# Side-chain replacements in a nanobody against an eL8-family protein

The site poses a mixed chemical problem: a binder must cover hydrophobic side chains on helices and a short strand while accommodating polar backbone groups and nearby charges. It belongs to a ribosomal protein eL8/eL30/eS12/Gadd45 domain-containing protein from Gemmatimonadota.

Target sequence: MKKVLSLIGLGYRAGNVSIGVERVRDDLRAGRTYCVVVAEDASTRAHDKAVRLAIARGIPVIRGPSAQVLGAELGKPPVMVVGMRDRGLTDGILSLELEAVRR

Starting nanobody (VHH): QVQLVESGGGSVQAGGSLRLSCAASGRTEDILFYAWFRQAPGKERENVAVIFRASDITYYAESVKGRFTISRDNAKNTVYLQMNSLKPEDTAVYYCAAYVVRLDSSGRARFQAYWGQGTQVTVSS

Here is the predicted structure of the unmutated complex.
């Protein structure tokens, strides 16, 4: 989780992270999103439209940390969903997720 | 490689219930999440529900919230869709999908979907 969070932070500083449901959906429709990371918190209503669009387009959806932790990494209030616009960072995130799933 | 087999479809009157099952086999340990989709005649396939394999996170299409429940049994590698209060507009072929992360020959992680054959659900008024 900390390693995934670090990759998200790196992507954000490079201008390659979409923040929030509407920005993520816009980038998904434009074909710019390589994966979507969602906060682990209980409520899914605020971001379900972005998640379901990603799934319909074959874009991976990864469970992230809490919205508060995700927001803090980005220097923002709590963030429920982000989109990664960088393939290399996405490859790193997916590799970490594969290790976690196989445990 | 993952194989998916749906079952539980059929015909029912409006207001009735059905439970769909989807049994996964093969490299099921690589599955990140399962989804149910449906496709009515002449319409695009739409996502109905999603469940993560390693957590209790679920998502639902607005049109089915409160009526449909997705669940899983990881010991059996099976995902379920409980459909209550069925309406004629729920008539469709329902597909199970499993979304897998795998490493390609260059060592890069890739994301791939596997699909079942579909099961018909018909709701008469």
């Amino acid at each position: 989780m900390k390693k995934v969070l670090s990759l998200i932070g790196l992507g954000y500083r490079a201008g390659n992270v979409s923040i929030g449901v509407e920005r993520v959906r816009d980038d998904l429709r434009a074909g710019r999103t390589y994966c979507v990371v969602v906060a682990e918190d209980a409520s899914t209503r605020a971001h379900d439209k972005a998640v379901r669009l990603a799934i319909a387009r074959g874009i991976p959806v990864i469970r992230g940390p809490s919205a508060q932790v995700l927001g803090a990494e980005l220097g923002k209030p709590p963030v429920m969903v982000v989109g990664m616009r960088d393939r290399g960072l996405t490859d790193g995130i997916l590799s970490l997720e594969l290790e976690a799933v196989r445990r | 490689q993952v194989q998916l087999v749906e079952s539980g479809g059929g015909s029912v009157q409006a207001g009735g219930s059905l439970r769909l099952s989807c049994a996964a086999s093969g490299r099921t340990e690589d599955i990140l999440f399962y989804a149910w989709f449906r496709q009515a005649p002449g319409k695009e396939r739409e996502n109905v529900a999603v469940i993560f394999r390693a957590s209790d996170i679920t998502y639902y299409a607005e049109s089915v919230k409160g009526r449909f429940t997705i669940s899983r049994d990881n010991a059996k590698n099976t995902v379920y869709l409980q459909m209550n209060s069925l309406k004629p507009e729920d008539t469709a072929v329902y597909y199970c999908a499993a979304y897998v992360v795998r490493l390609d020959s260059s060592g890069r992680a890739r994301f791939q979907a596997y699909w079942g054959q579909g099961t018909q659900v018909t709701v008469s008024s």

None of these binders has been made or assayed; all structures and outcomes are computed. Numbering is sequential along each chain and follows no antibody scheme. All three binding loops (CDR1 to CDR3) and part of the framework meet the target, and every replacement is in the binder.

## Round 1: p.Ala54Leu and p.Ala109Pro

Computationally, the binder carrying p.Ala54Leu and p.Ala109Pro binds favorably compared with the starting design. In CDR2, Leu54 reaches target Val101, whereas alanine has no stable partner. In CDR3, Pro109 keeps alanine's contact with target Leu94 and exchanges Ser95 for Asp91. Added hydrophobic contact or a stiffer loop may outweigh the loss of binder Tyr99's hydrogen bond to the target backbone. Both replacements are kept.

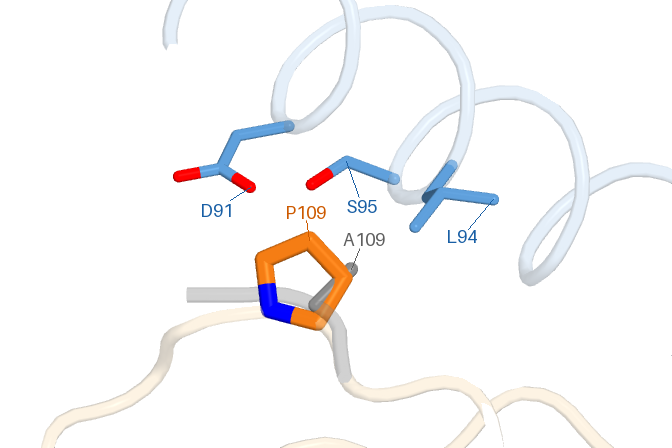
The p.Ala109Pro site, with the old side chain in gray, the new one in orange, and target Asp91, Leu94 and Ser95 in blue. Here and below, any dashes link polar atoms that lie close in one sampled model; the text goes by what most predictions agree on, which may be fewer bonds.

## Round 2: p.Thr58Ser, p.Val101Phe and p.Pro109Met

The binder with p.Thr58Ser, p.Val101Phe and p.Pro109Met should bind much less avidly than the best design so far. Beforehand, CDR2 Thr58 grazes target Thr44, while CDR3 Val101 and Pro109 cover target Asp91, Leu94 and Leu98. The variant cannot be placed reliably, so crowding by the larger side chains is only a conjecture. The set is dropped.

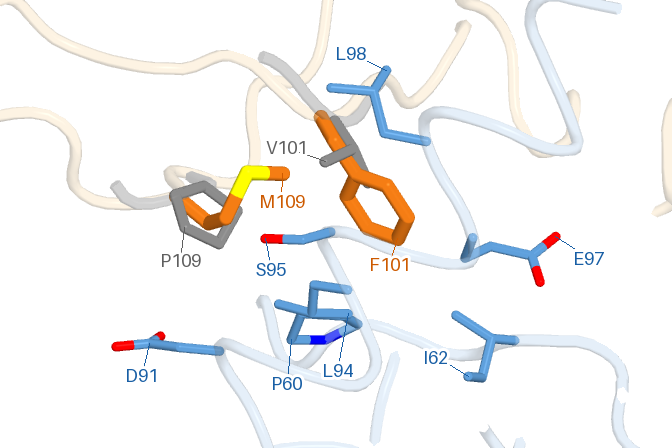
Replacements p.Pro109Met and p.Val101Phe near target Asp91, Leu94 and Leu98.

## Round 3: p.Asp30Phe and p.Phe33Ala

Together, p.Asp30Phe and p.Phe33Ala are predicted to impair binding severely. In CDR1, position 30 trades a salt bridge with target Arg102 for packing against Leu98, and Ala33 loses the ring's contacts with target Ile55 and Val61. Binder Arg53 and Leu54 also release target Val101. The new ring apparently cannot offset these losses, and neither replacement is kept.

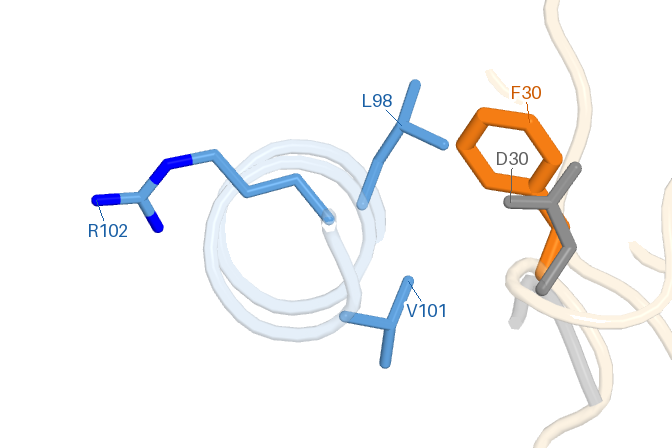
Replacement p.Asp30Phe beside target Leu98, Val101 and Arg102.

## Round 4: p.Phe33Tyr and p.Leu103Lys

With p.Phe33Tyr and p.Leu103Lys in place, the target is predicted to be engaged better than by the best design so far. Tyr33 preserves the packing against target Ile55 and Val61 and adds a hydrogen bond to the Val61 backbone, plausibly satisfying a polar group on the strand. In CDR3, Lys103 lies against target Leu98 as leucine does, presumably through its aliphatic stem. Both are carried forward.

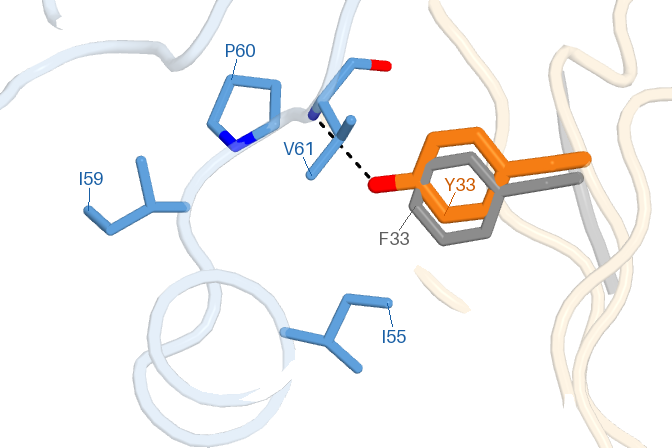
Replacement p.Phe33Tyr with target Ile55, Ile59, Pro60 and Val61.

## Round 5: p.Glu29Arg and p.Tyr33Phe

In the model, p.Glu29Arg with p.Tyr33Phe strongly disfavors complex formation. In CDR1, Glu29 only brushes target Val101, whereas Arg29 hydrogen-bonds to the backbone of target Arg102. Phe33 retains its packing but cannot bond to target Val61. This suggests that the hydroxyl matters, although the arginine may share the cost. The pair is discarded.

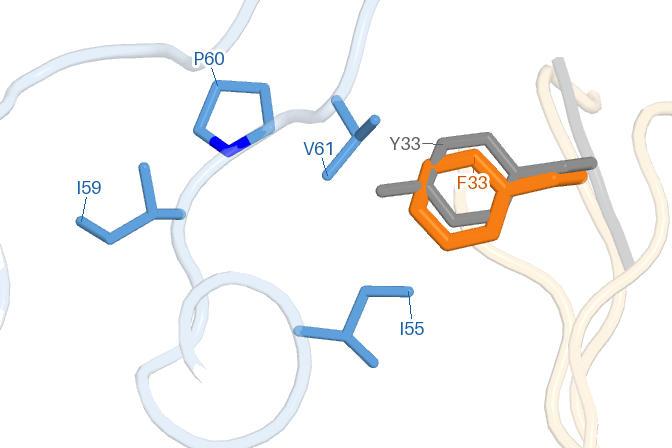
Replacement p.Tyr33Phe with target Ile55, Ile59, Pro60 and Val61.

## Round 6: p.Tyr99Asn and p.Phe111Leu

Computationally, the binder carrying p.Tyr99Asn and p.Phe111Leu binds very unfavorably compared with the best design so far. Both CDR3 side chains shrink: Asn99 no longer reaches target Ile55, and Leu111 keeps only Pro60 of the target's Gly58–Pro60 loop. Binder Tyr33 also loses its hydrogen bond, and two binder arginines approach target arginines. Poorer coverage and repulsion may both contribute, and neither replacement is retained.

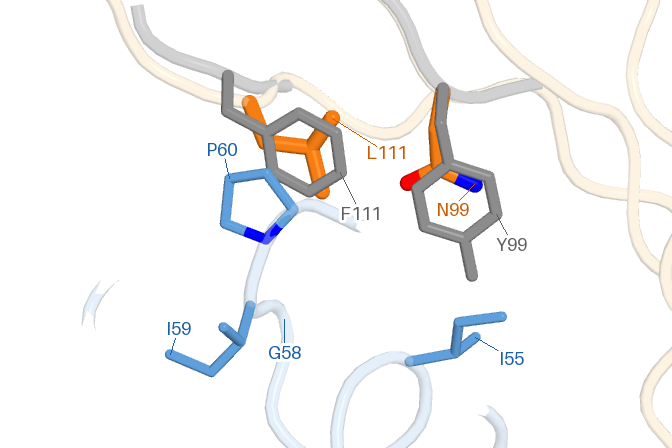
Replacements p.Phe111Leu and p.Tyr99Asn near target Ile55 and Gly58 to Pro60.

## Round 7: p.Glu29Leu and p.Phe111Trp

The binder with p.Glu29Leu and p.Phe111Trp is expected to bind less avidly than the best design so far. Leu29 gives up a marginal contact with target Val101. Trp111 hydrogen-bonds to the backbone of target Gly58 and covers Gly58 and Pro60, but no longer Ile59. Binder Arg53 loses its bond to target Val101. Despite some new contacts elsewhere, the larger ring may fit less well. Both are dropped.

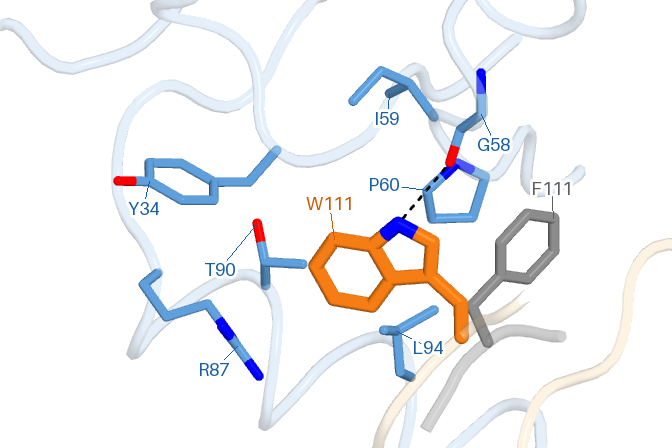
Replacement p.Phe111Trp with target Gly58, Ile59, Pro60 and Leu94.

## Round 8: p.Glu29Thr and p.Phe52Leu

According to the model, p.Glu29Thr with p.Phe52Leu probably impairs binding greatly. Thr29 stays peripheral, skimming target Val101 and Arg102. In CDR2, Leu52 loses the packing that phenylalanine makes with target Val61 and Arg63. That is the likelier cause, since a broad aromatic face suits both valine and arginine. The pair is set aside.

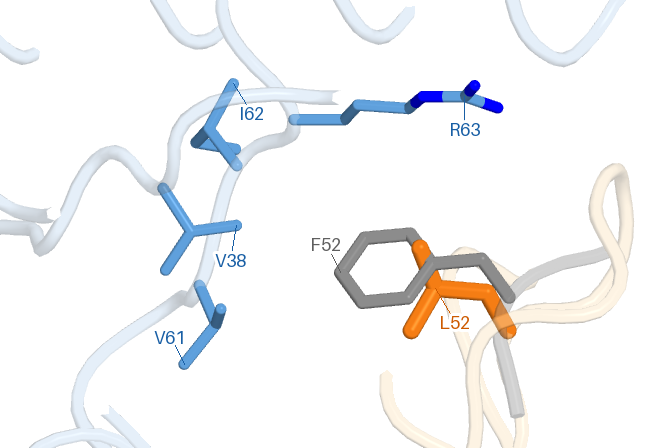
Replacement p.Phe52Leu near target Val38, Val61, Ile62 and Arg63.

## Round 9: p.Leu32Tyr, p.Tyr33Glu and p.Tyr59Val

With p.Leu32Tyr, p.Tyr33Glu and p.Tyr59Val in place, predicted engagement is far worse than for the best design so far. In CDR1, Tyr32 keeps leucine's contacts, adds target Ile62, and hydrogen-bonds to Glu97 and the Arg63 backbone. Glu33, however, scarcely reaches target Val61, and CDR2 Val59 touches target His47 without tyrosine's hydrogen bond. Losing two tyrosines and placing a charge near hydrophobic surface probably outweighs the gains. None is kept.

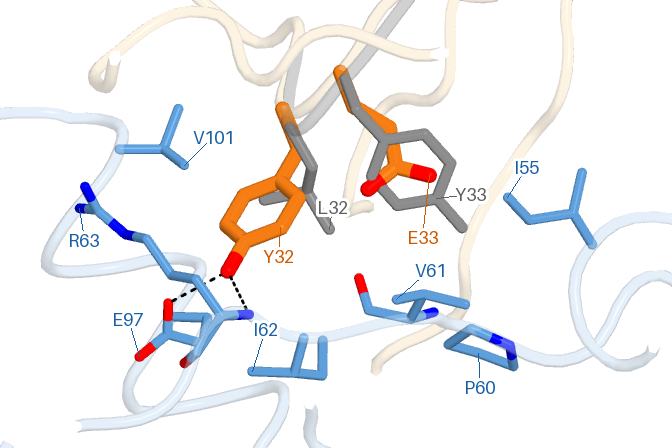
Replacements p.Leu32Tyr and p.Tyr33Glu with target Ile55, Val61, Ile62, Arg63 and Glu97.

## Round 10: p.Tyr33Asp and p.Phe111Leu

Combining p.Tyr33Asp and p.Phe111Leu is predicted to disfavor complex formation strongly. Asp33 forms a salt bridge with target Arg63 but abandons Ile55 and Val61. Leu111 here retains all three target loop contacts, which points to position 33: an ion pair seems a poor substitute for the ring and its hydrogen bond. Both are discarded.

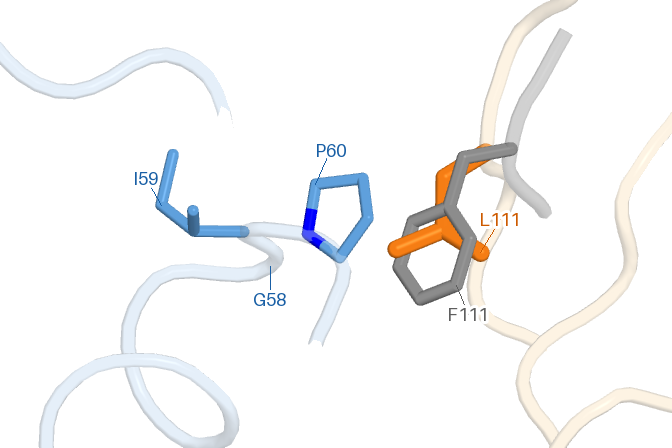
Replacement p.Phe111Leu beside target Gly58, Ile59 and Pro60.

## Round 11: p.Asp30Asn and p.Ala113Val

Computationally, the binder carrying p.Asp30Asn and p.Ala113Val binds favorably compared with the best design so far. Asp30 has no salt bridge in this background, and Asn30 similarly just grazes target Leu98, Val101 and Arg102. In CDR3, Val113 gains a faint contact with target Gly58. The benefit may be indirect, as binder Phe37 regains target Ala56, binder Val101 regains target Leu98, and binder Tyr99 again bonds to the target Ile55 backbone. Both are carried forward.

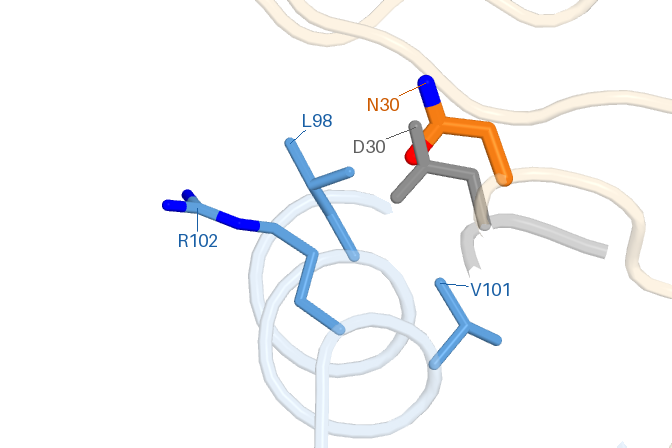
Replacement p.Asp30Asn near target Leu98, Val101 and Arg102.

## Round 12: p.Ile31Val and p.Phe52Trp

The binder with p.Ile31Val and p.Phe52Trp is expected to bind about as avidly as the best design so far. Neither side chain at CDR1 position 31 holds a target contact. Trp52 extends the packing from target Val61 to Ile62 and Arg63. Possibly offsetting this, target Asp48 loses contact with binder Tyr59 and lies near the like-charged binder Glu62. The pair is not adopted in this round.

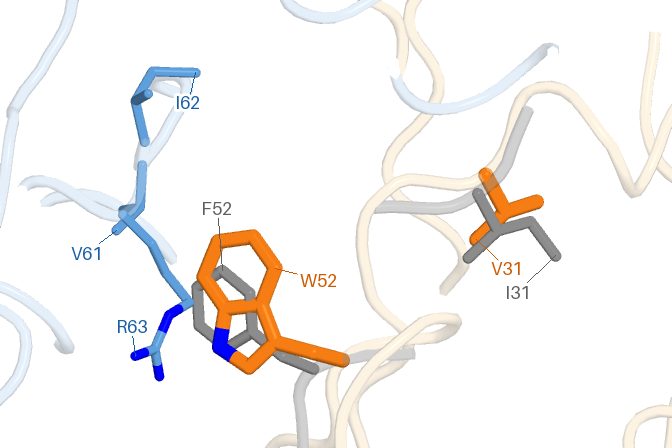
Replacements p.Phe52Trp and p.Ile31Val with target Val61, Ile62 and Arg63.

## Round 13: p.Ile31Val, p.Phe52Trp and p.Ile57Ala

Together, p.Ile31Val, p.Phe52Trp and p.Ile57Ala are predicted to improve binding. Val31 now brushes target Val101, Trp52 covers target Val61 and Arg63, and CDR2 Ala57 keeps isoleucine's contact with Arg63. Binder Leu54 gains target Ala100, while binder Tyr33 and Tyr59 lose some packing. Only p.Ile57Ala distinguishes this variant from the previous one, so it supplies the gain in this background, perhaps by making room for tryptophan. All three are kept.

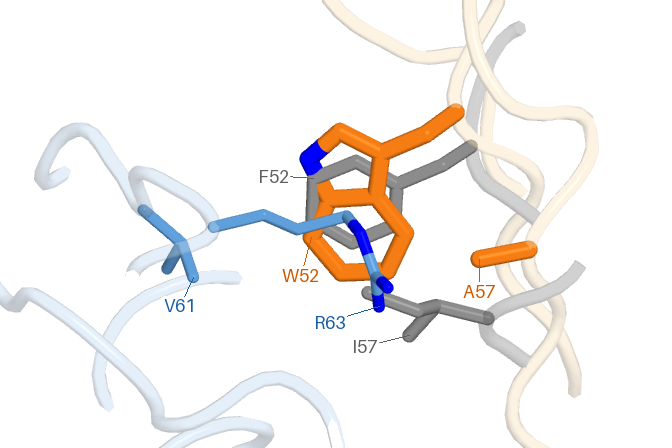
Replacements p.Phe52Trp and p.Ile57Ala beside target Val61 and Arg63.

## Round 14: p.Tyr33Phe and p.Leu54Phe

With p.Tyr33Phe and p.Leu54Phe in place, the modelled target is engaged far worse than by the best design so far. Phe33 picks up target Ile55 but forfeits the hydrogen bond to Val61. Phe54 keeps target Val101 but loses Ala100, and neighboring binder Arg53 loses its bond to the target backbone. Either replacement could be responsible, and both are dropped.

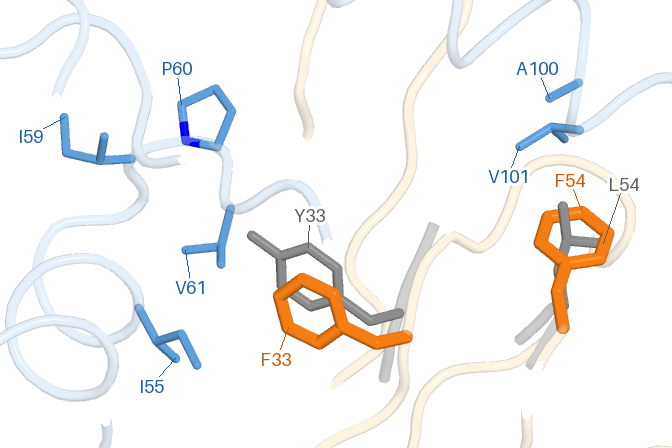
Replacements p.Tyr33Phe and p.Leu54Phe with target Ile55, Val61, Ala100 and Val101.

## Round 15: p.Trp52Phe and p.Arg53Val

In the model, p.Trp52Phe with p.Arg53Val leaves complex formation essentially unaffected. Phe52 covers target Val61 and Arg63 as tryptophan does. Val53 loses arginine's hydrogen bond to the target Val101 backbone, but binder Ser55 gains one to target Arg63 and CDR1 adds packing, which may compensate. The best design so far is unchanged.

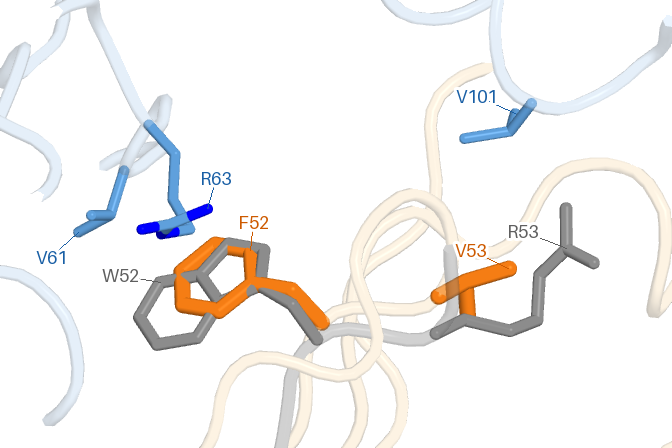
Replacements p.Trp52Phe and p.Arg53Val near target Val61, Arg63 and Val101.

## Round 16: p.Tyr59Phe and p.Tyr99Arg

Computationally, the binder carrying p.Tyr59Phe and p.Tyr99Arg binds very unfavorably compared with the best design so far. Phe59 leaves target His47, and Arg99 loses both the packing and the backbone hydrogen bond at target Ile55. The binder moves on the target, separating its Tyr33 from target Val61. A charge may suit the Ile55 patch poorly, but the movement obscures individual effects. Neither is retained.

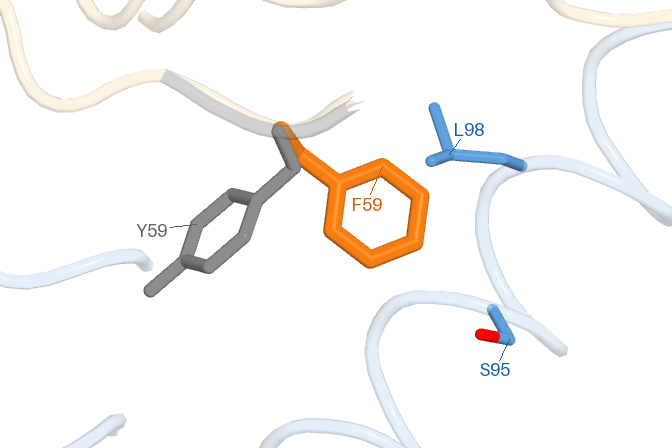
Replacement p.Tyr59Phe, with the earlier binder superimposed on the new pose and target Ser95 and Leu98 drawn.

## Round 17: p.Tyr33Phe and p.Leu54Gln

The binder with p.Tyr33Phe and p.Leu54Gln is expected to bind much less avidly than the best design so far. Gln54 still touches target Val101 and hydrogen-bonds to the Ala100 backbone. Phe33 again lacks the bond to target Val61, and binder Phe37, Val50 and Trp52 each lose a packing contact. The missing hydroxyl is a plausible cause, though it is not isolated. The pair is discarded.

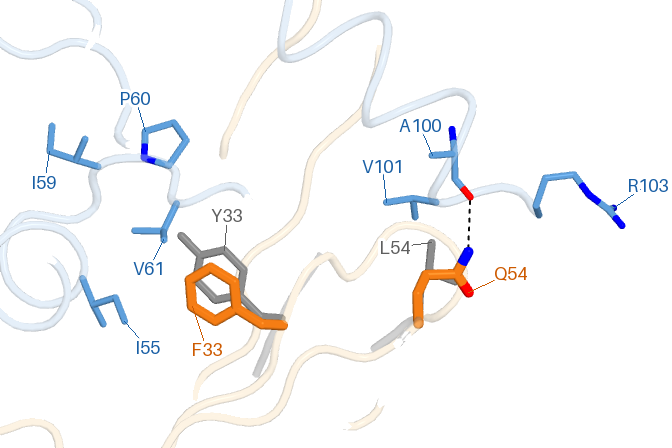
Replacements p.Tyr33Phe and p.Leu54Gln with target Ile55, Val61, Ala100 and Val101.

## The resulting design

The best design overall comes from round 13 and is predicted to bind far better than the start, with a confidently modelled interface. It carries p.Asp30Asn, p.Ile31Val, p.Phe33Tyr, p.Phe52Trp, p.Ala54Leu, p.Ile57Ala, p.Leu103Lys, p.Ala109Pro and p.Ala113Val.

Final sequence: QVQLVESGGGSVQAGGSLRLSCAASGRTENVLYYAWFRQAPGKERENVAVIWRLSDATYYAESVKGRFTISRDNAKNTVYLQMNSLKPEDTAVYYCAAYVVRKDSSGRPRFQVYWGQGTQVTVSS

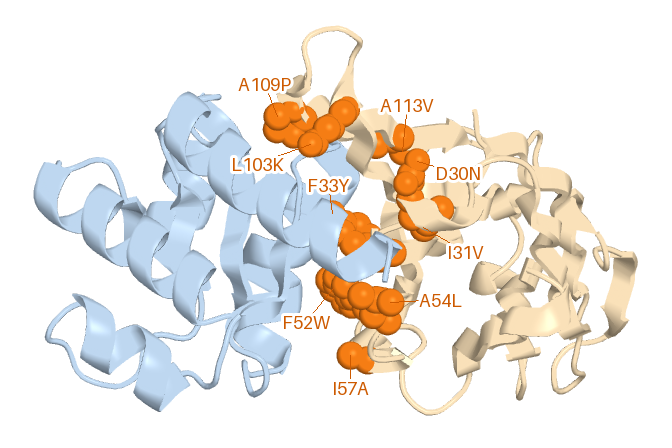
The final complex, with the target in pale blue, the binder in pale orange, and side chains that differ from the start as orange spheres.

## What the target wants from a binder

The predictions favor aromatic binder residues around the target segment from Ile55 to Arg63. The clearest preference is for binder Tyr33, which both covers target Val61 and bonds to its backbone. Every variant that removes it fares far worse, although each also carries another replacement. Also favored are binder Tyr99 against target Ile55, Phe111 on the target's Gly58–Pro60 loop, and Tyr59 at target His47. Binder position 52 accepts phenylalanine or tryptophan, the latter doing better with alanine at 57.

Along the target's last helix, the predictions favor aliphatic contact from binder Leu54, Val101, Pro109 and the stem of Lys103. They argue against acidic or small residues at binder position 33, leucine at 52, asparagine or arginine at 99, and leucine or tryptophan at 111, all judged from combined replacements. A new salt bridge or hydrogen bond elsewhere is not expected to repay the loss of these central aromatic contacts.